# A helical minibinder against a PDZ domain-containing protein from Ostreidae

The surface covered by the binder ran across the target's strands and onto neighboring helices and loops. It combined an exposed phenylalanine and a histidine with several glutamines, arginines and lysines. The binder was a 77-residue, three-helix protein. All structures and outcomes described here were computed, not measured.

Target sequence: MATMNIQLNKQNVGEPWGFRLQGGQDFRQQLMIKKVQANSPCAGRLSPGDAVVGINNYNARELTHAQAQNLIRQSGNNLQLTVLRETI

Starting binder: SEEEREIDRLIREVLEVIDEIDEHDNEEADEEIERLYEEFGRSVERLGKRGLIRALRRGLRQLRRMLRELRREARRQ

This is the structural model for those sequences.
Amino acid sequence: MATMNIQLNKQNVGEPWGFRLQGGQDFRQQLMIKKVQANSPCAGRLSPGDAVVGINNYNARELTHAQAQNLIRQSGNNLQLTVLRETI
Amino acid sequence: SEEEREIDRLIREVLEVIDEIDEHDNEEADEEIERLYEEFGRSVERLGKRGLIRALRRGLRQLRRMLRELRREARRQ
């Protein structure tokens, strides 16, 4: 597992980032990236299975699913995610 | 407790069905799954264990219906 800071940028606030989260504290499951849409702002930068442990310098380990989504929505057009990614 | 064990079991089932739905890579289903997550987040904050169990069972029925529709559509292709 490697910790990575992933910087994402998009042009418009209404444009989707292109990933779907799974899990959260309320589901008793590690918050993680479940899907990544092709041709999206996050394509090529996030991978399915990435564990989300940080959102814009906030610790994400104890967030509910909805809390994590709210932080992402508040980020506007620039979002930093800290992820744990499996190596090899 | 018996209620806590049922909640754990239902969460596991919900996540398993979501995994199966995700294999179909369907955007409408993704939107429904996100609505379900938001609904469950509100349920955890407002409801007791019995109410949460009912919400999870309702969500699971919805997810299973979605999966059946996706499987039916896949057979036509």

Each mutant was built from the working design, the best so far, and compared with it.

## Gln for Asp25, Asp for Ile33, Asp for Glu34

The first mutant had glutamine in place of Asp25 and aspartate in place of both Ile33 and Glu34. Loop residue Asp25 had paired with target Lys35. On helix 2, Ile33 and Glu34 had rested against target Arg20, with Glu34 also hydrogen-bonding to target His65 and Gln69.

It ranked lower. Asp34 formed a salt bridge with Arg20, but this apparently did not repay the lost hydrogen bonds and the faded contacts at positions 25 and 33.

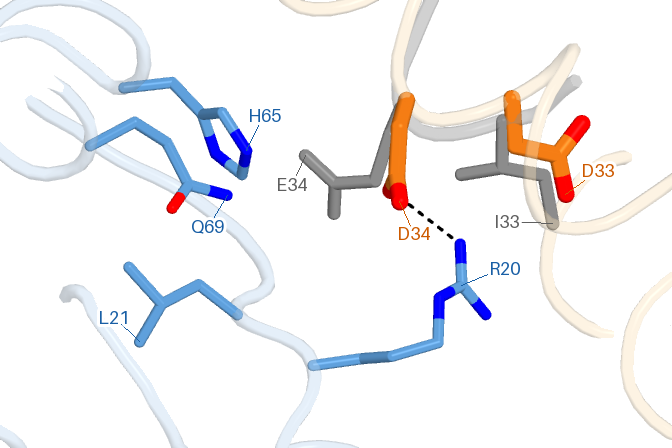
Aspartates in place of Ile33 and Glu34 near target Arg20, His65 and Gln69, with old side chains gray, new ones orange and target residues blue. These views use one predicted model apiece and draw its polar contacts as dashes; some don't hold up in repeat predictions, and the text doesn't count them.

## Trp for Tyr37

Tryptophan was put in place of Tyr37, which lay against target Gln22, Phe27 and His65.

The replacement was computed to be strongly favorable and entered the working design. Trp37 kept all three partners, and its broader ring probably covered them more fully. Binder Glu4, Ile11 and Leu52 also gained contacts with target Arg28, Gln29 and Phe27, respectively.

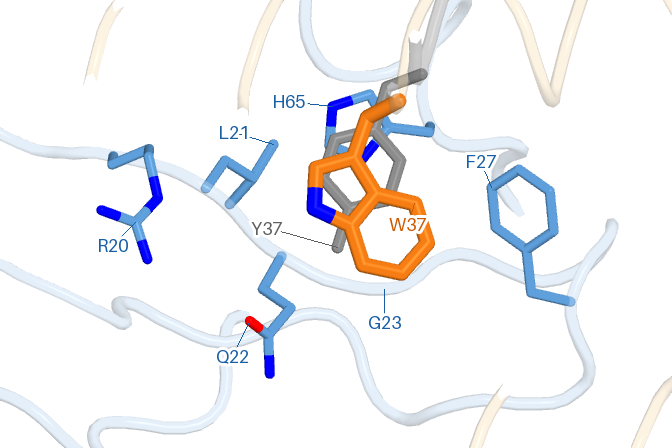
Tryptophan in place of Tyr37 among target Gln22, Phe27 and His65.

## Trp for Glu4, Ala for Asp22

Helix 1 received tryptophan in place of Glu4, which touched target Arg28, and alanine in place of Asp22, which paired with target Arg20.

The mutant ranked far lower, and no reliable binding arrangement emerged. Removing two acids from a basic surface was a plausible cause.

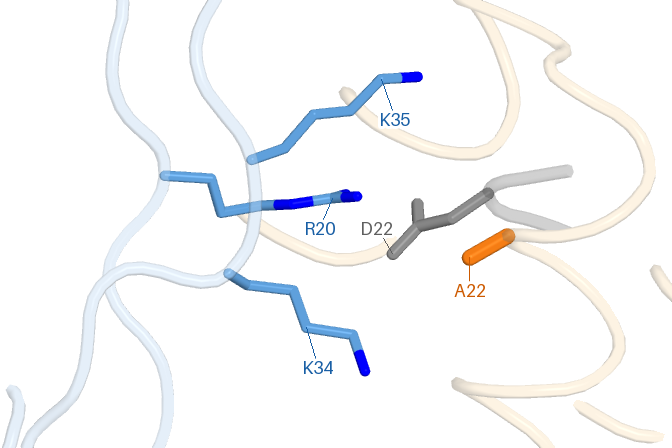
Alanine in place of Asp22 near target Arg20, Lys34 and Lys35.

## Val for Ile18, Arg for Glu34

Valine stood in place of Ile18, which grazed target Arg20, Gln22 and Lys34, and arginine in place of Glu34, the hydrogen-bond partner of target His65 and Gln69.

This pair was computed to be highly unfavorable. Both new residues made only faint contact, and binder Asp30 lost its salt bridge to Arg20. A positive charge beside that arginine may have been repelled.

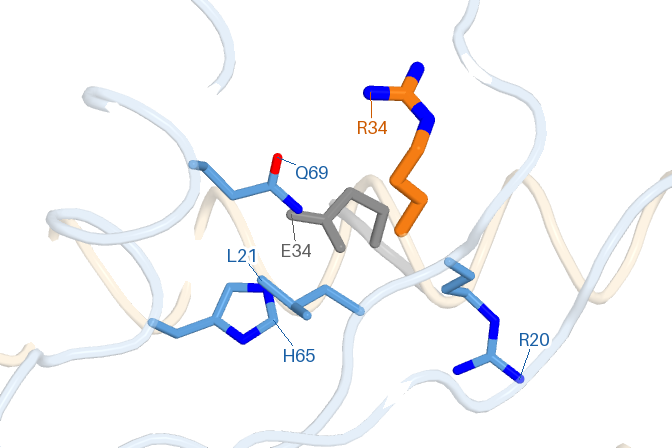
Arginine in place of Glu34 near target Arg20, His65 and Gln69.

## Met for Leu52

On helix 3, methionine was tried in place of Leu52, a neighbor of target Phe27.

The result ranked lower. Met52 still met the ring, while binder Glu4 lost target Arg28 and binder Glu34 lost its bond to target His65. The local contacts offered no clear explanation.

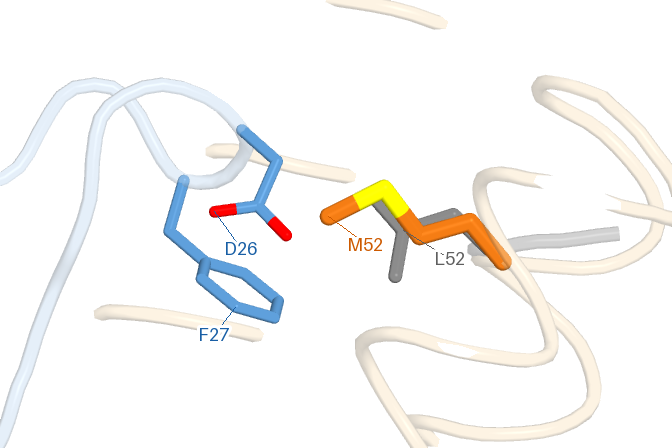
Methionine in place of Leu52 beside target Asp26 and Phe27.

## Val for Ile11, Leu for Glu27, Gln for Glu34

This mutant carried valine in place of Ile11, leucine in place of Glu27 and glutamine in place of Glu34. Ile11 had touched target Phe27 and Gln29, Glu27 had brushed target Gln37, and Glu34 had bonded to target His65 and Gln69.

The ranking was essentially unchanged, and the working design stayed. Val11 and Leu27 preserved the old contacts, while Gln34 leaned on target Arg20. The hydrogen bonds from position 34 therefore seemed dispensable here.

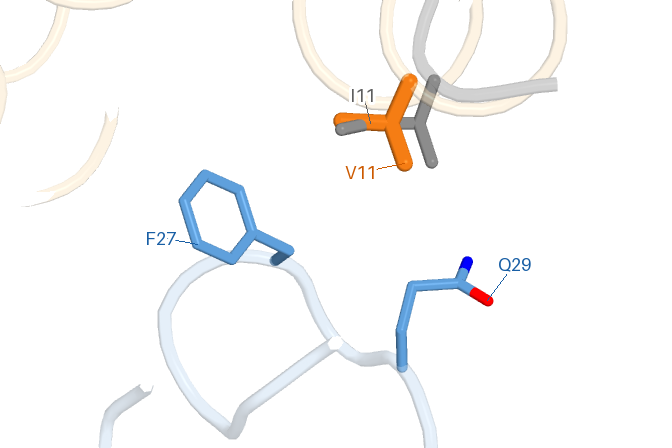
Valine in place of Ile11 beside target Phe27 and Gln29.

## Asp for Glu4, Val for Asn26, Arg for Phe40

Aspartate went in place of Glu4, valine in place of Asn26 and arginine in place of Phe40. The old residues had met target Arg28, Lys35 (faintly) and Phe27, respectively.

The combination ranked much lower. Asp4 gained a salt bridge to Arg28, but Val26 and Arg40 held no lasting contact, and binder Leu52 left Phe27. Uncovering that hydrophobic ring probably outweighed the new ion pair.

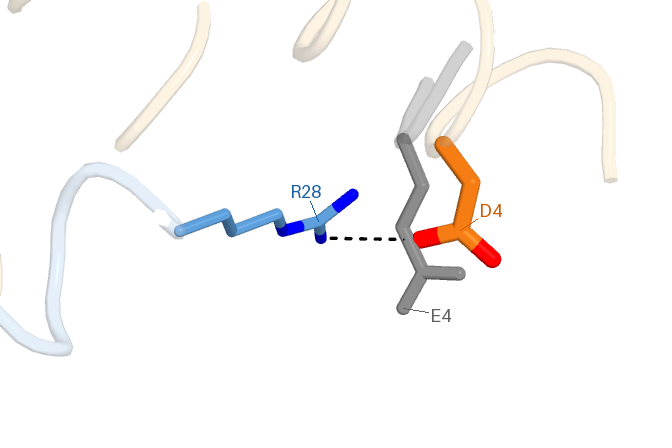
Aspartate in place of Glu4 beside target Arg28.

## Leu for Asp8, Phe for Asp22, Asp for Glu27

Leucine in place of Asp8 and phenylalanine in place of Asp22 altered the salt-bridge partners of target Arg28 and Arg20. Aspartate in place of Glu27 changed a marginal neighbor of target Gln37.

The computed effect was strongly unfavorable. Leu8 and Asp27 scarcely reached the target, Phe22 lay against target Lys34 and Lys35, and binder Asp30 also lost Arg20. Nonpolar contact was apparently a poor substitute for these charge pairs.

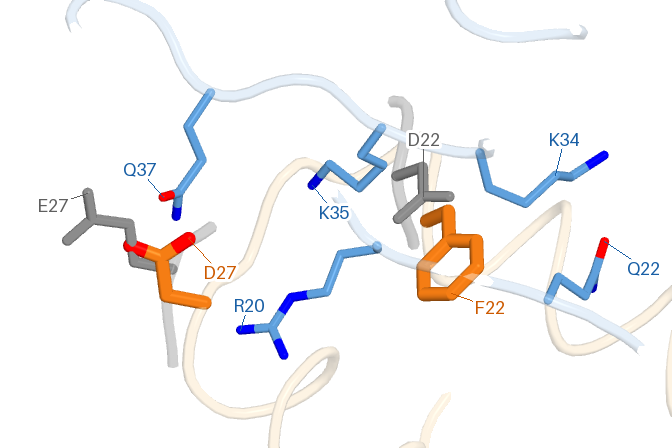
Phenylalanine in place of Asp22 and aspartate in place of Glu27 near target Arg20, Lys34, Lys35 and Gln37.

## Val for Ile18, Asn for Trp37, Trp for Gly41

Here valine was in place of Ile18, asparagine in place of Trp37 and tryptophan in place of Gly41. Trp37 had covered target Gln22, Phe27 and His65, whereas Ile18 had only skimmed the target's strands and Gly41 its Asp26 and Phe27.

The mutant ranked far lower and could not be placed on the target with confidence. Loss of the large ring, crowding at position 41, or both may have been responsible.

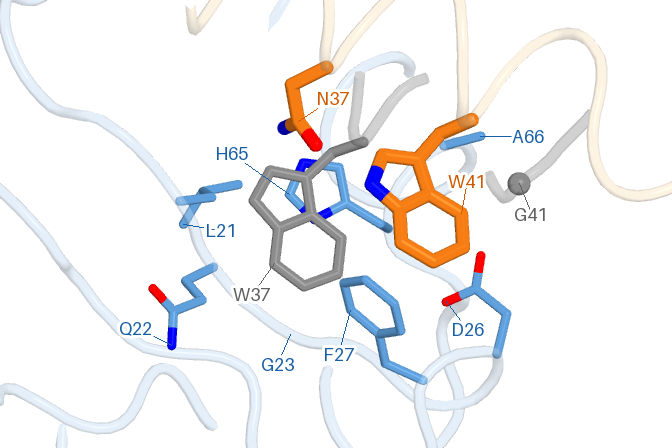
Asparagine in place of Trp37 and tryptophan in place of Gly41 near target Gln22, Asp26, Phe27 and His65.

## Tyr for Trp37, Ile for Leu52

Tyrosine in place of Trp37 was combined with isoleucine in place of Leu52. Both old residues had touched target Phe27, and Trp37 also Gln22 and His65.

The pair proved highly unfavorable in the computation. Tyr37 hydrogen-bonded to the backbone of target Gly23 but no longer lay against Gln22, and Ile52 lost steady contact. The hydrogen bond seemingly could not offset the reduced packing.

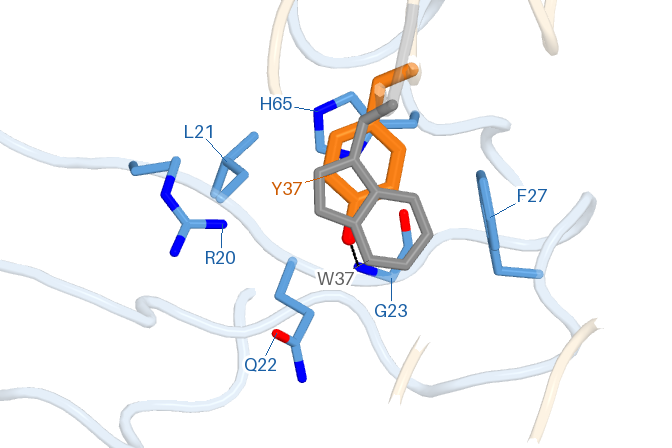
Tyrosine in place of Trp37 among target Gln22, Gly23, Phe27 and His65.

## Tyr for Ile33

Tyrosine was introduced in place of Ile33, which rested on target Arg20.

This single replacement ranked much lower. Tyr33 still touched Arg20, but binder Ile11, Glu34 and Leu52 lost contacts with target Gln29, His65 and Phe27, respectively. The bulky ring may have disturbed how the helices sat.

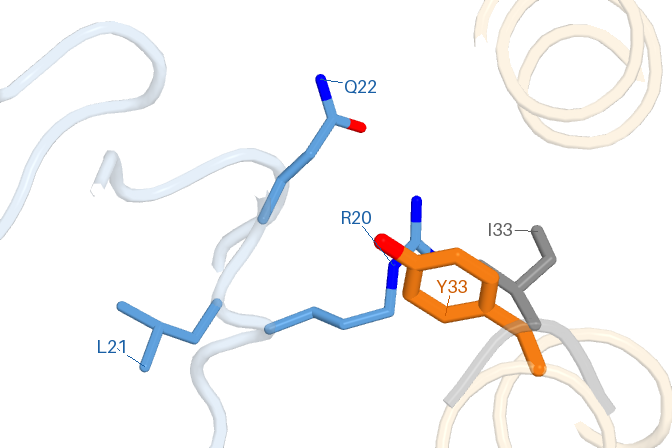
Tyrosine in place of Ile33 near target Arg20, Leu21 and Gln22.

## Ile for Leu15, Ser for Asp19

Helix 1 took isoleucine in place of Leu15, which touched target Gln22, and serine in place of Asp19, which formed a salt bridge with target Lys34.

The mutant ranked higher and became the working design. Ile15 stayed against Gln22, and Ser19 hydrogen-bonded to Lys34. That lysine evidently accepted a neutral partner, although the contacts did not explain the gain.

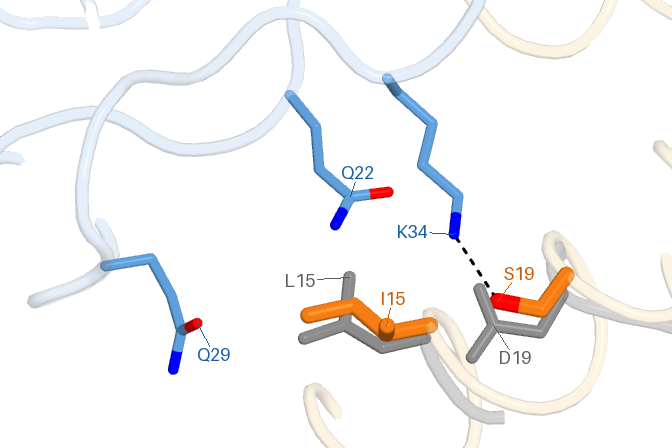
Isoleucine in place of Leu15 and serine in place of Asp19 near target Gln22, Gln29 and Lys34.

## Asn for Asp22, Pro for Asp30, Gly for Val44

The replacements were asparagine in place of Asp22, proline in place of Asp30 and glycine in place of Val44. Both aspartates had paired with target Arg20, and Asp30 also engaged target Lys35 and Gln37. Val44 had grazed target Asp26.

Together they were computed to be very unfavorable, leaving the binder's position uncertain. Two charges were gone, and proline and glycine may also have weakened helix 2.

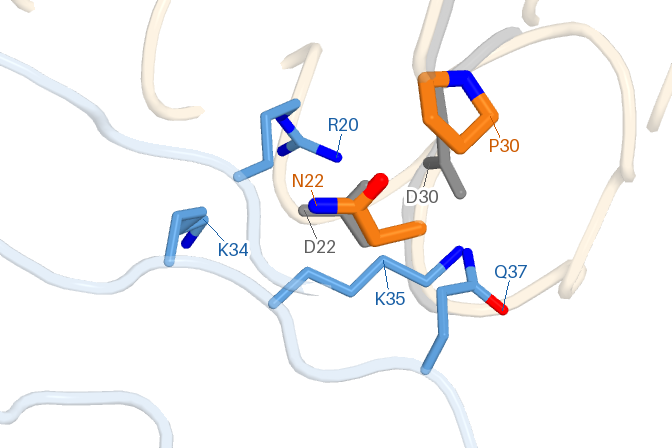
Asparagine in place of Asp22 and proline in place of Asp30 near target Arg20, Lys35 and Gln37, with the mutant laid onto the earlier design's pose.

## Asp for Ser19, Asn for Asp25, Thr for Asp30

Aspartate in place of Ser19 accompanied asparagine in place of Asp25 and threonine in place of Asp30. Ser19 had bonded to target Lys34, both aspartates to target Lys35, and Asp30 also to target Arg20 and Gln37.

This set ranked far lower. Asp19 regained its salt bridge, but Asn25 offered Lys35 only a hydrogen bond and Thr30 made little contact. Losing the acids around Lys35 and Arg20 was the likely cost.

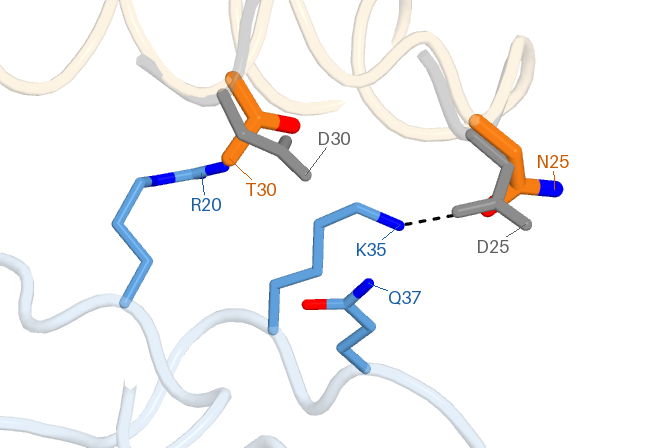
Asparagine in place of Asp25 and threonine in place of Asp30 near target Arg20, Lys35 and Gln37.

## Glu for Phe40, Asn for Leu52

Two neighbors of target Phe27 were changed, with glutamate in place of Phe40 and asparagine in place of Leu52.

The computation found this strongly unfavorable. Glu40 hardly touched the ring, Asn52 made no stable contact, and binder Ile11 also let go of Phe27. Polar side chains presumably could not supply the hydrophobic enclosure it needed.

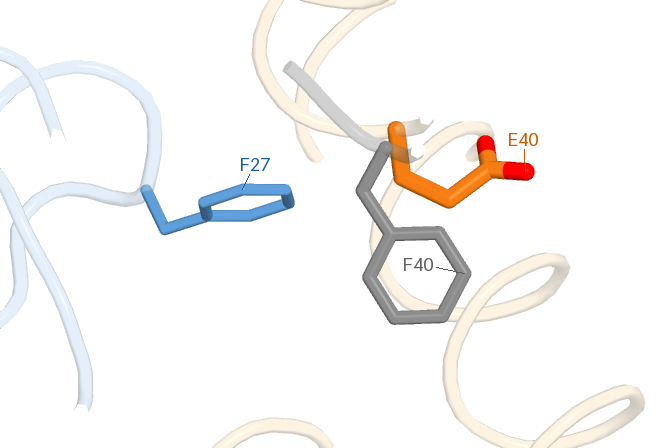
Glutamate in place of Phe40 beside target Phe27.

## Asp for Glu34, Tyr for Trp37, Leu for Lys49

This mutant had aspartate in place of Glu34, tyrosine in place of Trp37 and leucine in place of Lys49. Glu34 had bonded to target His65 and Gln69, Trp37 had spanned target Gln22, Phe27 and His65, and Lys49 had no regular partner.

It ranked much lower. Asp34 only brushed target Arg20, Leu49 remained unengaged, Tyr37 lost Gln22, and binder Leu52 lost Phe27. The result agreed with the earlier preference for tryptophan.

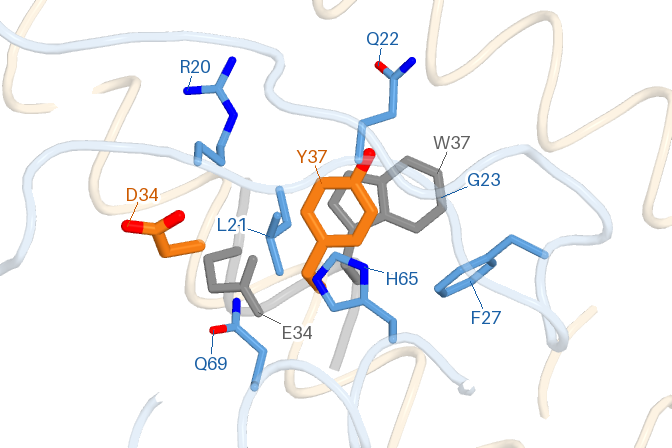
Aspartate in place of Glu34 and tyrosine in place of Trp37 near target Arg20, Gln22, Phe27 and His65.

## Val for Ile11, Trp for Phe40

Valine was set in place of Ile11 and tryptophan in place of Phe40. Both old residues had touched target Phe27, and Ile11 also target Gln29.

The mutant ranked about level with the working design and was not kept. Both new residues retained those contacts, though binder Leu52 lost Phe27. These positions seemed to tolerate modest changes in hydrophobic size.

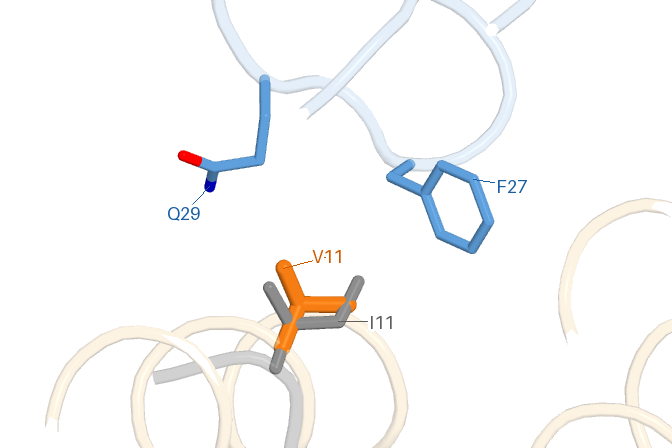
Valine in place of Ile11 next to target Phe27 and Gln29.

## Pro for Asp22, Ser for Asp25, Thr for Ile33

Proline went in place of Asp22, serine in place of Asp25 and threonine in place of Ile33. The aspartates had paired with target Arg20 and Lys35, respectively, and Ile33 had lain against Arg20.

The ranking fell far lower, with no dependable model of the complex. The basic patch had probably lost too many partners, and proline may have distorted helix 1.

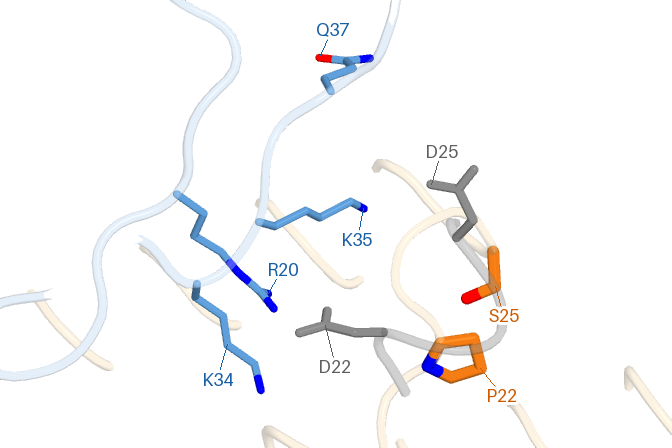
Proline in place of Asp22 and serine in place of Asp25 near target Arg20, Lys34 and Lys35.

## Pro for Glu38, Trp for Phe40, Leu for Val44

Helix 2 received proline in place of Glu38, tryptophan in place of Phe40 and leucine in place of Val44. Phe40 had rested on target Phe27, while Glu38 and Val44 had only grazed target Arg73 and Asp26, respectively.

The combination was computed to be favorable and was carried forward. Pro38 settled against target Gln69, Trp40 against Phe27 and Leu44 against Asp26. Binder Trp37 reached target Gly23, and Glu34 traded its earlier hydrogen bonds for a backbone bond to Gln69. Wider packing probably helped, although no replacement was tested alone.

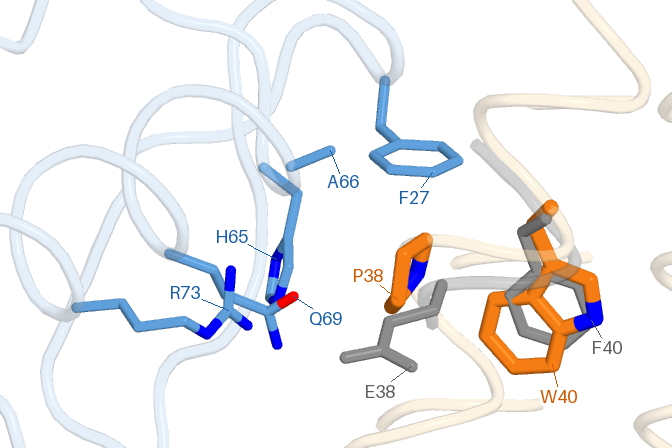
Proline in place of Glu38 and tryptophan in place of Phe40 near target Phe27, Gln69 and Arg73.

## The resulting design

That mutant was the best overall. It carried Ile15, Ser19, Trp37, Pro38, Trp40 and Leu44, ranked far higher than the starting binder, and had a confidently predicted interface.

Final binder: SEEEREIDRLIREVIEVISEIDEHDNEEADEEIERLWPEWGRSLERLGKRGLIRALRRGLRQLRRMLRELRREARRQ

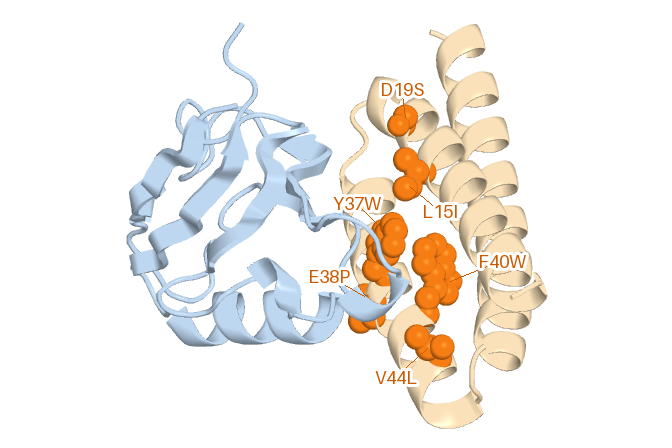
The final complex, with the target pale blue, the binder pale orange and side chains that differ from the start as orange spheres.

## What the target wants from a binder

The predictions favored a hydrophobic enclosure for target Phe27. Tryptophan at binder position 37, which also reached target Gln22, Gly23 and His65, gave the clearest gain. It was supported by isoleucine or valine at 11, phenylalanine or tryptophan at 40, and leucine at 52.

They also favored acids facing the target's basic residues: binder Asp22 and Asp30 for Arg20, Asp25 and Asp30 for Lys35, and Asp8 for Arg28. Compact Ile33 suited the contact with Arg20, and position 34 accepted glutamate or glutamine. Ile15 with Ser19, and Pro38 with Trp40 and Leu44, were favored as groups.

The predictions argued against smaller side chains at 37, charged ones at 40, methionine at 52, tyrosine at 33, arginine at 34, and removal of the acids at 22, 25 and 30. Most of those warnings came from combined replacements, so the share of each remained uncertain.